The target is a Gp5/type VI secretion system Vgr protein OB-fold domain-containing protein, possibly just one domain of it: MSGIKFTTGTVSAVDEKTVQVRVRLPELDNLRTAWLEVLQRNTQNNKDYWLPDIGEQVKLLLDPYGDDGVVLGAVYSQVDRPAIASRDKRRVDFADGTFVEYDRKTHAMAVGGTIQTLILTTQDTVHIQTKNATVKASQQLILDSPDTLTTGNLTVQKQLTYLGGMSGSGGSGAAATINGDIKASGDIQAGNVSLENHQHSNGHEGRPTGKPI

The starting design was a 74-residue minibinder: MDILEAVLFLIRHGAAELALEVAREAELPEESMAEVEELVREYGKRKPRDEEDREGAERLYRKLRAQARAERAA

The site was mostly loops, with some strand residues. The binder's first helix set Phe9 against target Leu25, Leu28, Leu31, Tyr65 and Gly66, while binder Leu8, Arg12 and Leu39 also leaned on that tyrosine. Binder Arg12 and Arg46 paired with target Asp67, and binder Asp50, Glu52 and Asp53 faced target Arg22, Arg24 and Arg32. All structures and outcomes here came from computation, not from experiment.

Under Met1→His + Glu52→Arg, the binder's predicted affinity moved sharply downward. Binder Met1 had only grazed target Glu27, but Glu52, on helix 4, had formed salt bridges with target Arg24 and Arg32. The mutant could not be placed reliably. Repulsion between the new arginine and the target's own is the likely cause, though His1 cannot be excluded.

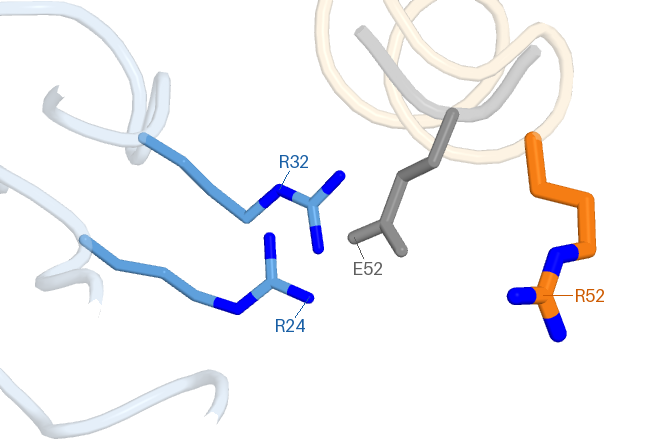
Glu52→Arg is laid onto the earlier pose, with the old side chain gray, the new one orange, and target Arg24 and Arg32 blue. Only one of the repeated predictions is pictured each time, with dashes for its possible hydrogen bonds; some don't hold up in repeat predictions, and the text doesn't count them.

For Arg59→Leu + Leu60→Glu, the direction of predicted binding was steeply downward. Both helix 4 residues had made only glancing contact, Arg59 with target Asp29 and Leu60 with target Leu28, Asp29 and Leu31. No trustworthy complex emerged. Such light contacts hardly explain the drop, although a glutamate may sit badly among leucines and an aspartate.

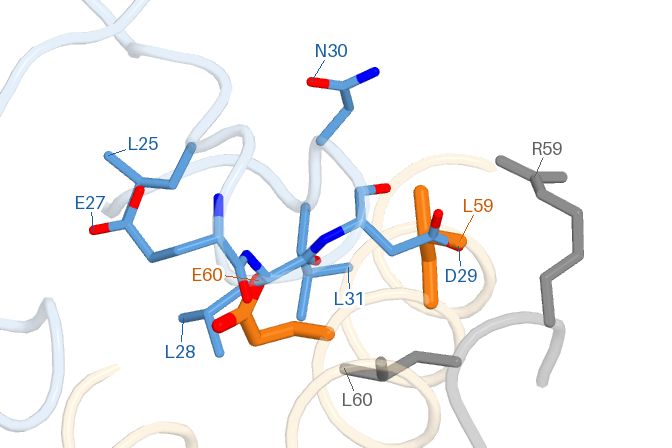
Arg59→Leu + Leu60→Glu is overlaid on the earlier pose near target Leu28, Asp29 and Leu31.

The Arg46→Asn + Glu52→Lys mutant was predicted to underperform the running best by a wide margin. It removed the loop charge that had paired with target Asp67 and reversed the one facing target Arg24 and Arg32. Its position on the target was uncertain, and either change could have spoiled the electrostatic match.

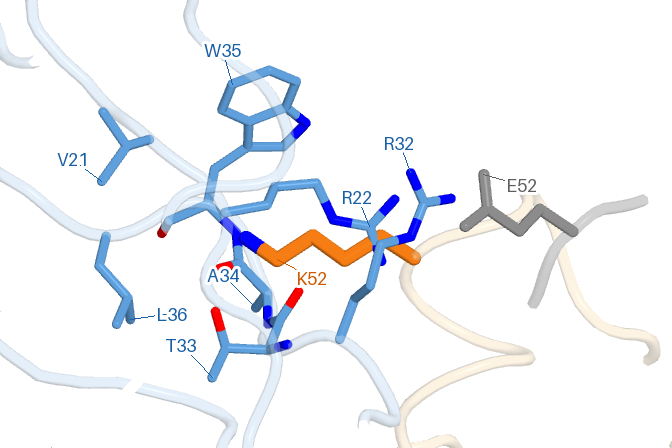
Glu52→Lys is superposed on the earlier pose, with target residues including Arg22 and Arg32.

The Phe9→Trp + Arg12→His substitutions enhanced predicted affinity. Trp9 kept target Leu25, Leu28, Tyr65 and Gly66, exchanged Leu31 for Thr33 and Leu62, and hydrogen-bonded to the backbone of target Pro64. His12 stayed against target Tyr65 and Asp67, with a hydrogen bond replacing the salt bridge, and binder Glu5 no longer sat near the like charge of target Glu27. An indole offers more surface than a phenyl ring, plus an NH donor, which may explain the gain, but the mutations were not separated. Both were carried forward.

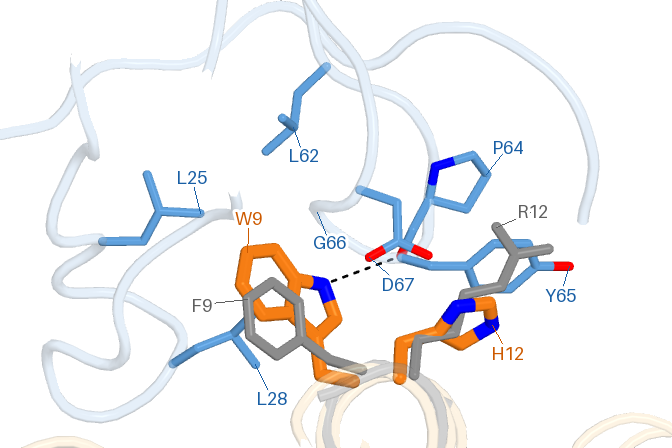
Phe9→Trp + Arg12→His is shown with target Leu25, Leu28, Leu62, Pro64, Tyr65 and Asp67.

The Arg49→Ile + Glu52→Asn mutant was expected to bind far less strongly than the running best. Loop residue Arg49 had rested on target Ala34, close to the like charge of Arg22. Any relief from removing that charge was presumably outweighed by losing Glu52's salt bridges to target Arg24 and Arg32, though the new complex was too uncertain to inspect.

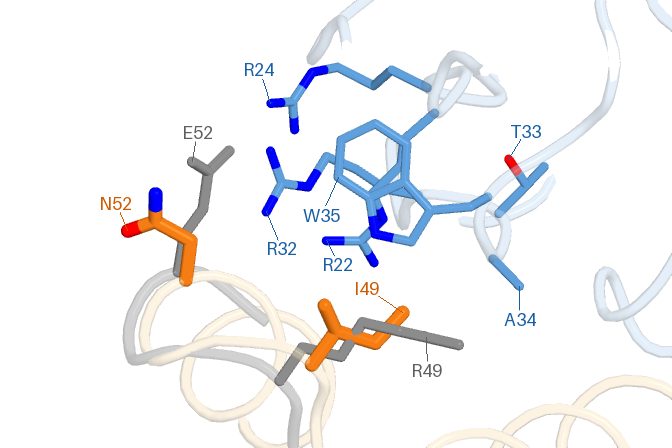
Arg49→Ile + Glu52→Asn appears beside target Arg22, Arg24, Arg32 and Ala34.

Under Arg46→Leu + Glu52→Gln, computed affinity fell a long way, and no dependable binding mode was found. Glutamine has roughly glutamate's shape without its charge, suggesting that shape alone does not satisfy target Arg24 and Arg32. However, Leu46 also gave up the means of pairing with target Asp67.

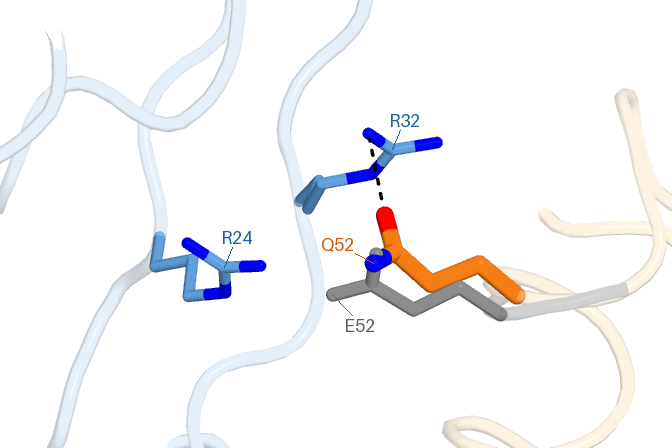
Glu52→Gln is shown with target Arg24 and Arg32.

With His13→Tyr + Arg49→Gln, the binder underperformed the running best in the prediction. His13, on helix 1, had touched target Thr33 and hydrogen-bonded to the Tyr65 backbone, whereas Tyr13 met target Leu31 and the Arg32 backbone. Gln49 traded contact with target Ala34 for a hydrogen bond to Trp35, and binder His12 lost its packing against target Asp67. The new contacts apparently did not repay the old ones.

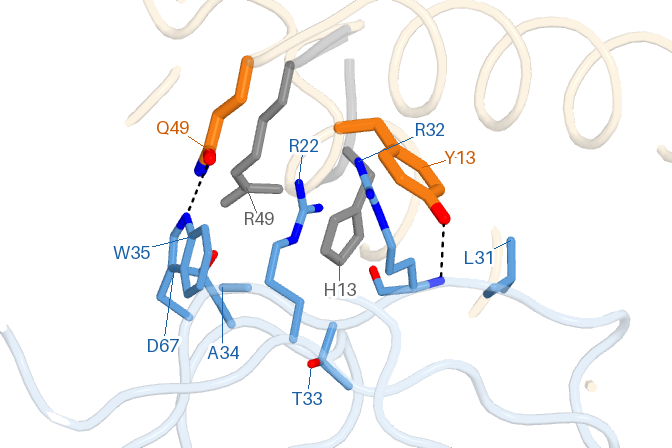
His13→Tyr + Arg49→Gln is drawn among target Leu31, Arg32, Thr33, Ala34 and Trp35.

The Glu5→Gln + Asp53→Asn substitutions greatly reduced modelled affinity. Gln5 lay against target Lys5 and hydrogen-bonded to the Pro64 backbone, but the salt bridge to that lysine was gone. On helix 4, Asp53's salt bridges to target Arg22 and Arg32 gave way to a hydrogen bond with Arg22. Neutral amides seem to have been poor substitutes for charge at one or both positions.

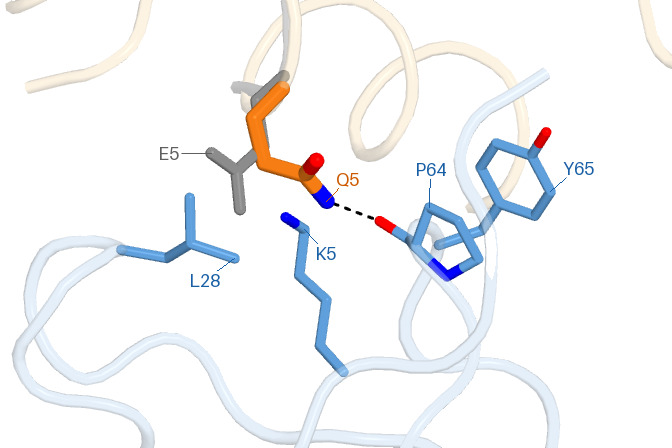
Glu5→Gln is shown with target Lys5, Leu28, Pro64 and Tyr65.

The Leu10→Ile + Glu52→Gln mutant was predicted to bind much more weakly than the running best, and it had no well-defined placement. Binder Leu10 had merely brushed target Leu31, so suspicion falls on the charge lost opposite target Arg24 and Arg32. Still, a β-branched isoleucine might also have disturbed helix 1.

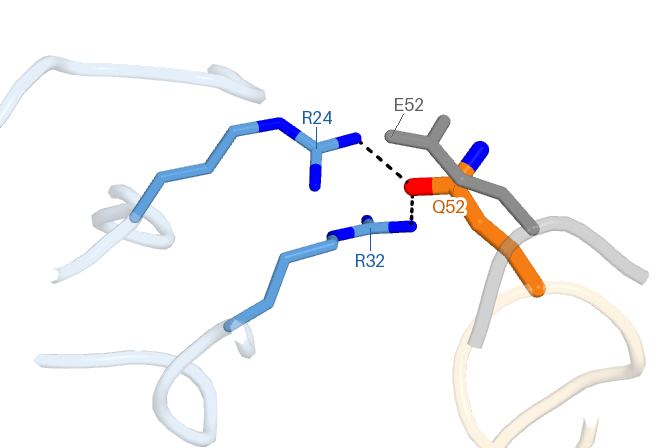
Target Arg24 and Arg32 are drawn beside Glu52→Gln.

Under Leu8→Lys + Asp53→Met, predicted affinity dropped steeply. A charge replaced the leucine lying against target Tyr65, and a nonpolar chain replaced the aspartate paired with target Arg22 and Arg32. Both look like chemical mismatches, but there was no reliable structure to confirm either.

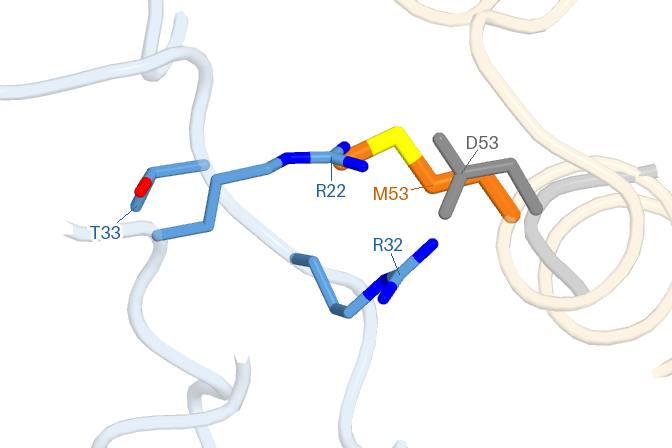
Asp53→Met is laid onto the earlier pose beside target Arg22, Arg32 and Thr33.

For His12→Arg + Arg49→Ile, computed binding went downward. Arg12 remained against target Tyr65 and recovered its salt bridge to Asp67. Ile49 left target Ala34 to rest against Arg22, removing a like-charge encounter. On paper these exchanges look helpful, so the contacts do not explain the loss.

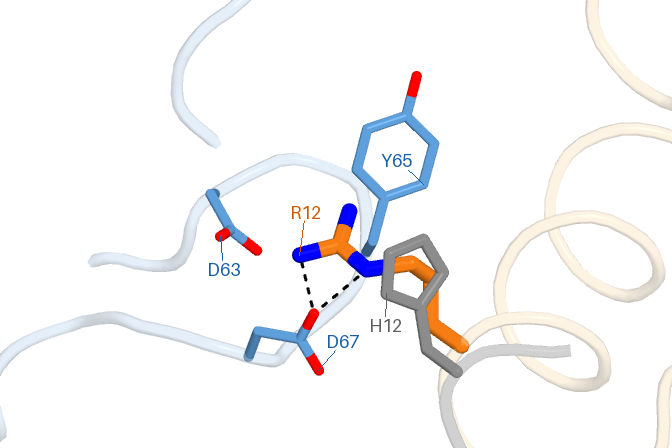
His12→Arg is shown with target Asp63, Tyr65 and Asp67.

The Arg49→Leu + Asp50→Glu mutant fell far short of the running best in predicted binding, with no credible arrangement on the target. Arg49 had lain on target Ala34, and its loop neighbour Asp50 had paired with target Arg32. Glutamate preserves that charge, so its extra length, the loss of Arg49 or an altered loop shape may have been responsible.

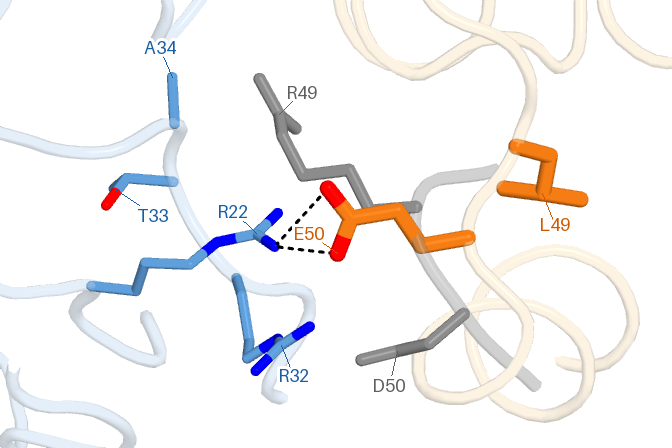
Arg49→Leu + Asp50→Glu appears with target Arg22, Arg32, Thr33 and Ala34.

The Leu39→Phe + Asp53→Glu substitutions markedly reduced expected affinity and left the binding mode unresolved. Leu39, on helix 3, had contacted target Tyr65, and Asp53 had bridged target Arg22 and Arg32. Each replacement keeps the general chemistry but is larger, hinting that at least one of these spots has little room to spare.

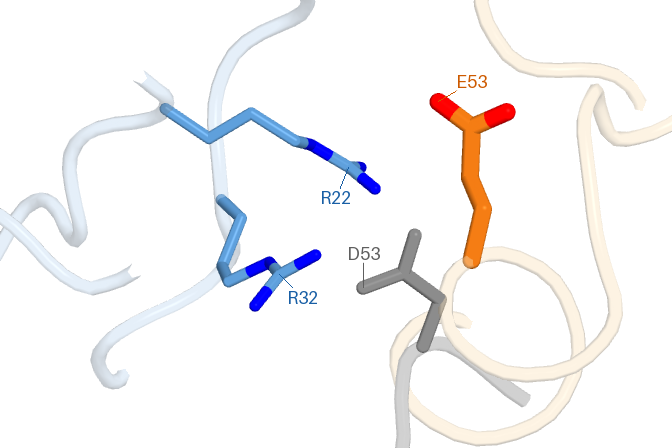
Asp53→Glu is shown with target Arg22 and Arg32.

The Glu5→Arg + Leu8→Val mutant was predicted to bind more strongly than the running best. Glu5 had paired with target Lys5. Arg5 instead formed a salt bridge with target Glu27 and lay along target Met1, Lys5 and Leu28, despite the lysine's like charge. Val8 kept target Tyr65 and added Met1, while binder His12 lost its packing against target Asp67. The broader contact and new charge partner plausibly outweighed those costs, and both mutations joined the running best.

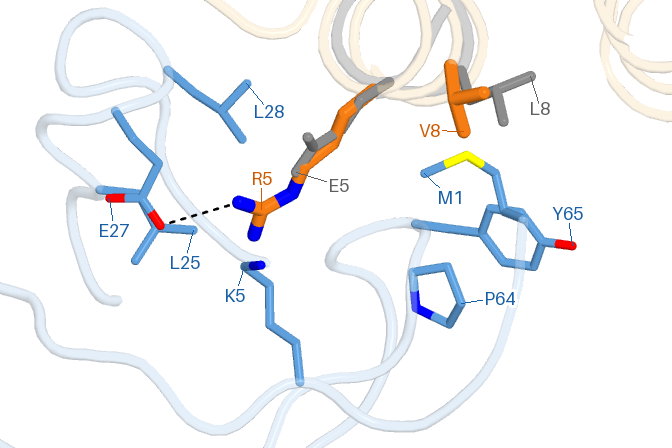
Glu5→Arg + Leu8→Val is drawn with target Met1, Lys5, Glu27, Leu28 and Tyr65.

Under Arg5→Glu + His12→Arg, modelled affinity moved far downward, and the binder could not be positioned with confidence. Both mutations restored starting residues, removing the arginine that reached target Glu27 and the histidine that hydrogen-bonded to target Asp67. Glu5 and Arg12 had been compatible with a defined complex at the start, so their effect probably depends on their neighbours, now Val8 and Trp9.

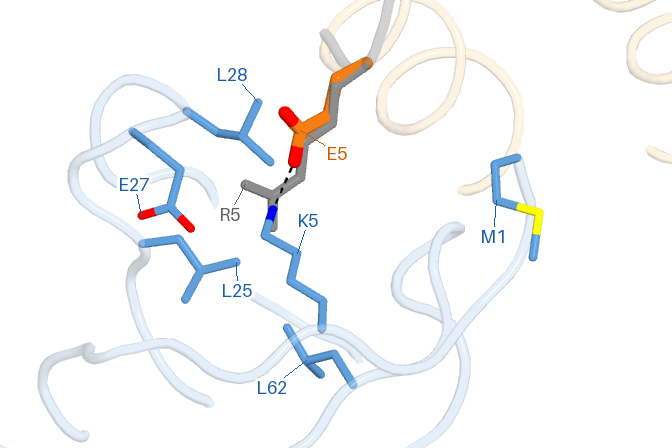
Arg5→Glu is shown among target Met1, Lys5, Glu27 and Leu28.

For Glu35→Asp + Arg46→Glu, the direction of predicted binding was strongly downward. Glu35, on helix 3, had rested against target Met1 and hydrogen-bonded to its backbone, but the shorter Asp35 scarcely reached it. Glu46 made no lasting target contact where Arg46 had paired with target Asp67, and binder His13 lost a contact with target Leu31. Shortened reach and reversed charge could each have contributed.

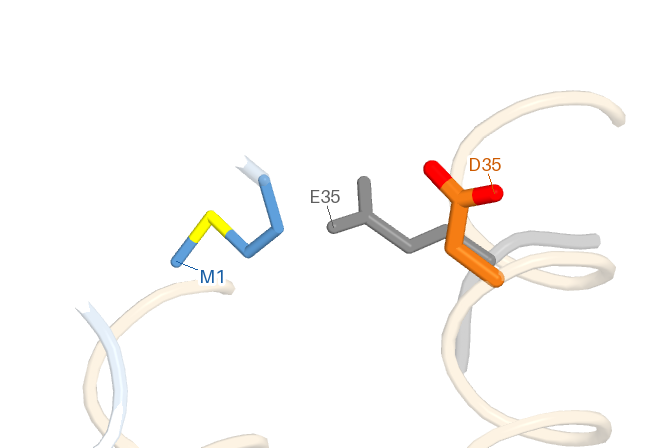
Glu35→Asp is shown beside target Met1.

With His12→Met + Leu60→Tyr, the binder was computed to outperform the running best. Met12 stayed against target Tyr65 and gave up the hydrogen bond to Asp67. Where Leu60 had contacted target Leu31, Tyr60 spread across Leu28, Asp29 and Leu31. The ring may cover this partly nonpolar loop better, and methionine may suit the target's tyrosine, though their shares cannot be told apart. Both mutations were kept.

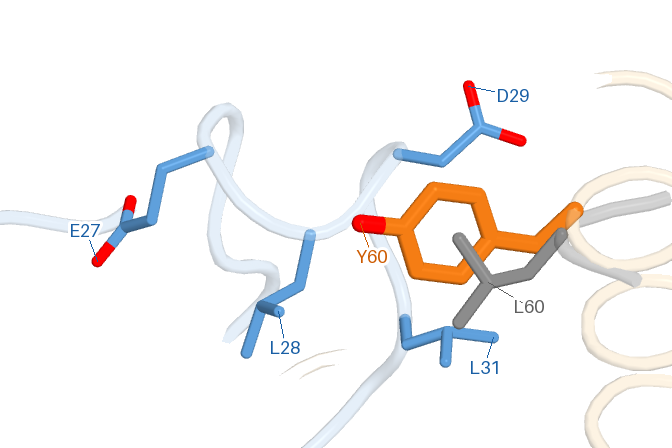
Leu60→Tyr is shown with target Glu27, Leu28, Asp29 and Leu31.

That mutant was the best design overall, with a confidently modelled interface and far better predicted binding than the start. It carried Glu5→Arg + Leu8→Val + Phe9→Trp + Arg12→Met + Leu60→Tyr: MDILRAVVWLIMHGAAELALEVAREAELPEESMAEVEELVREYGKRKPRDEEDREGAERYYRKLRAQARAERAA

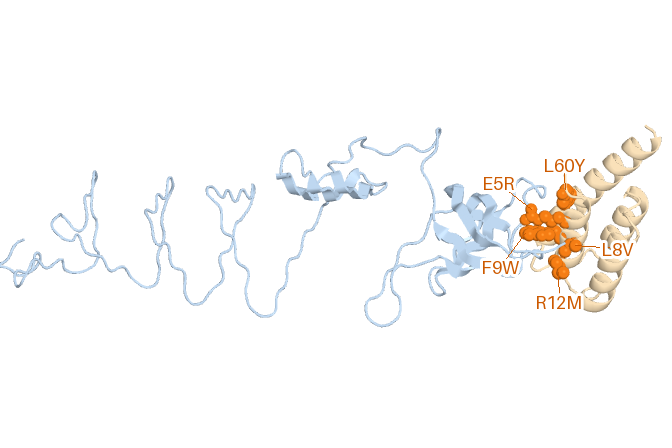
The whole final complex is shown with the target pale blue, the binder pale orange and the side chains that differ from the start as orange spheres.

Because mutations always came in pairs, the preferences of single positions remain inferences. The predictions favor broad coverage of the target's nonpolar patch. That means a large aromatic at binder position 9, such as a tryptophan that also bonds to the target's Pro64 backbone, with nonpolar side chains at binder positions 8, 12 and 39 around target Tyr65. They also favor a tyrosine at binder position 60 over target Leu28 and Leu31, and an arginine at binder position 5 reaching target Glu27. Binder position 12 did not need a salt bridge.

Around that patch, the predictions favor keeping binder Asp50, Glu52 and Asp53 against the target's arginines, binder Arg46 against target Asp67, and binder Glu35 within reach of target Met1. Every mutant that altered one of these fared far worse, and all that replaced binder Arg49 also lost ground. The changes to avoid are neutralizing or reversing these charges and swapping aspartate for glutamate or the reverse, since this target appears to care about a side chain's reach as well as its charge.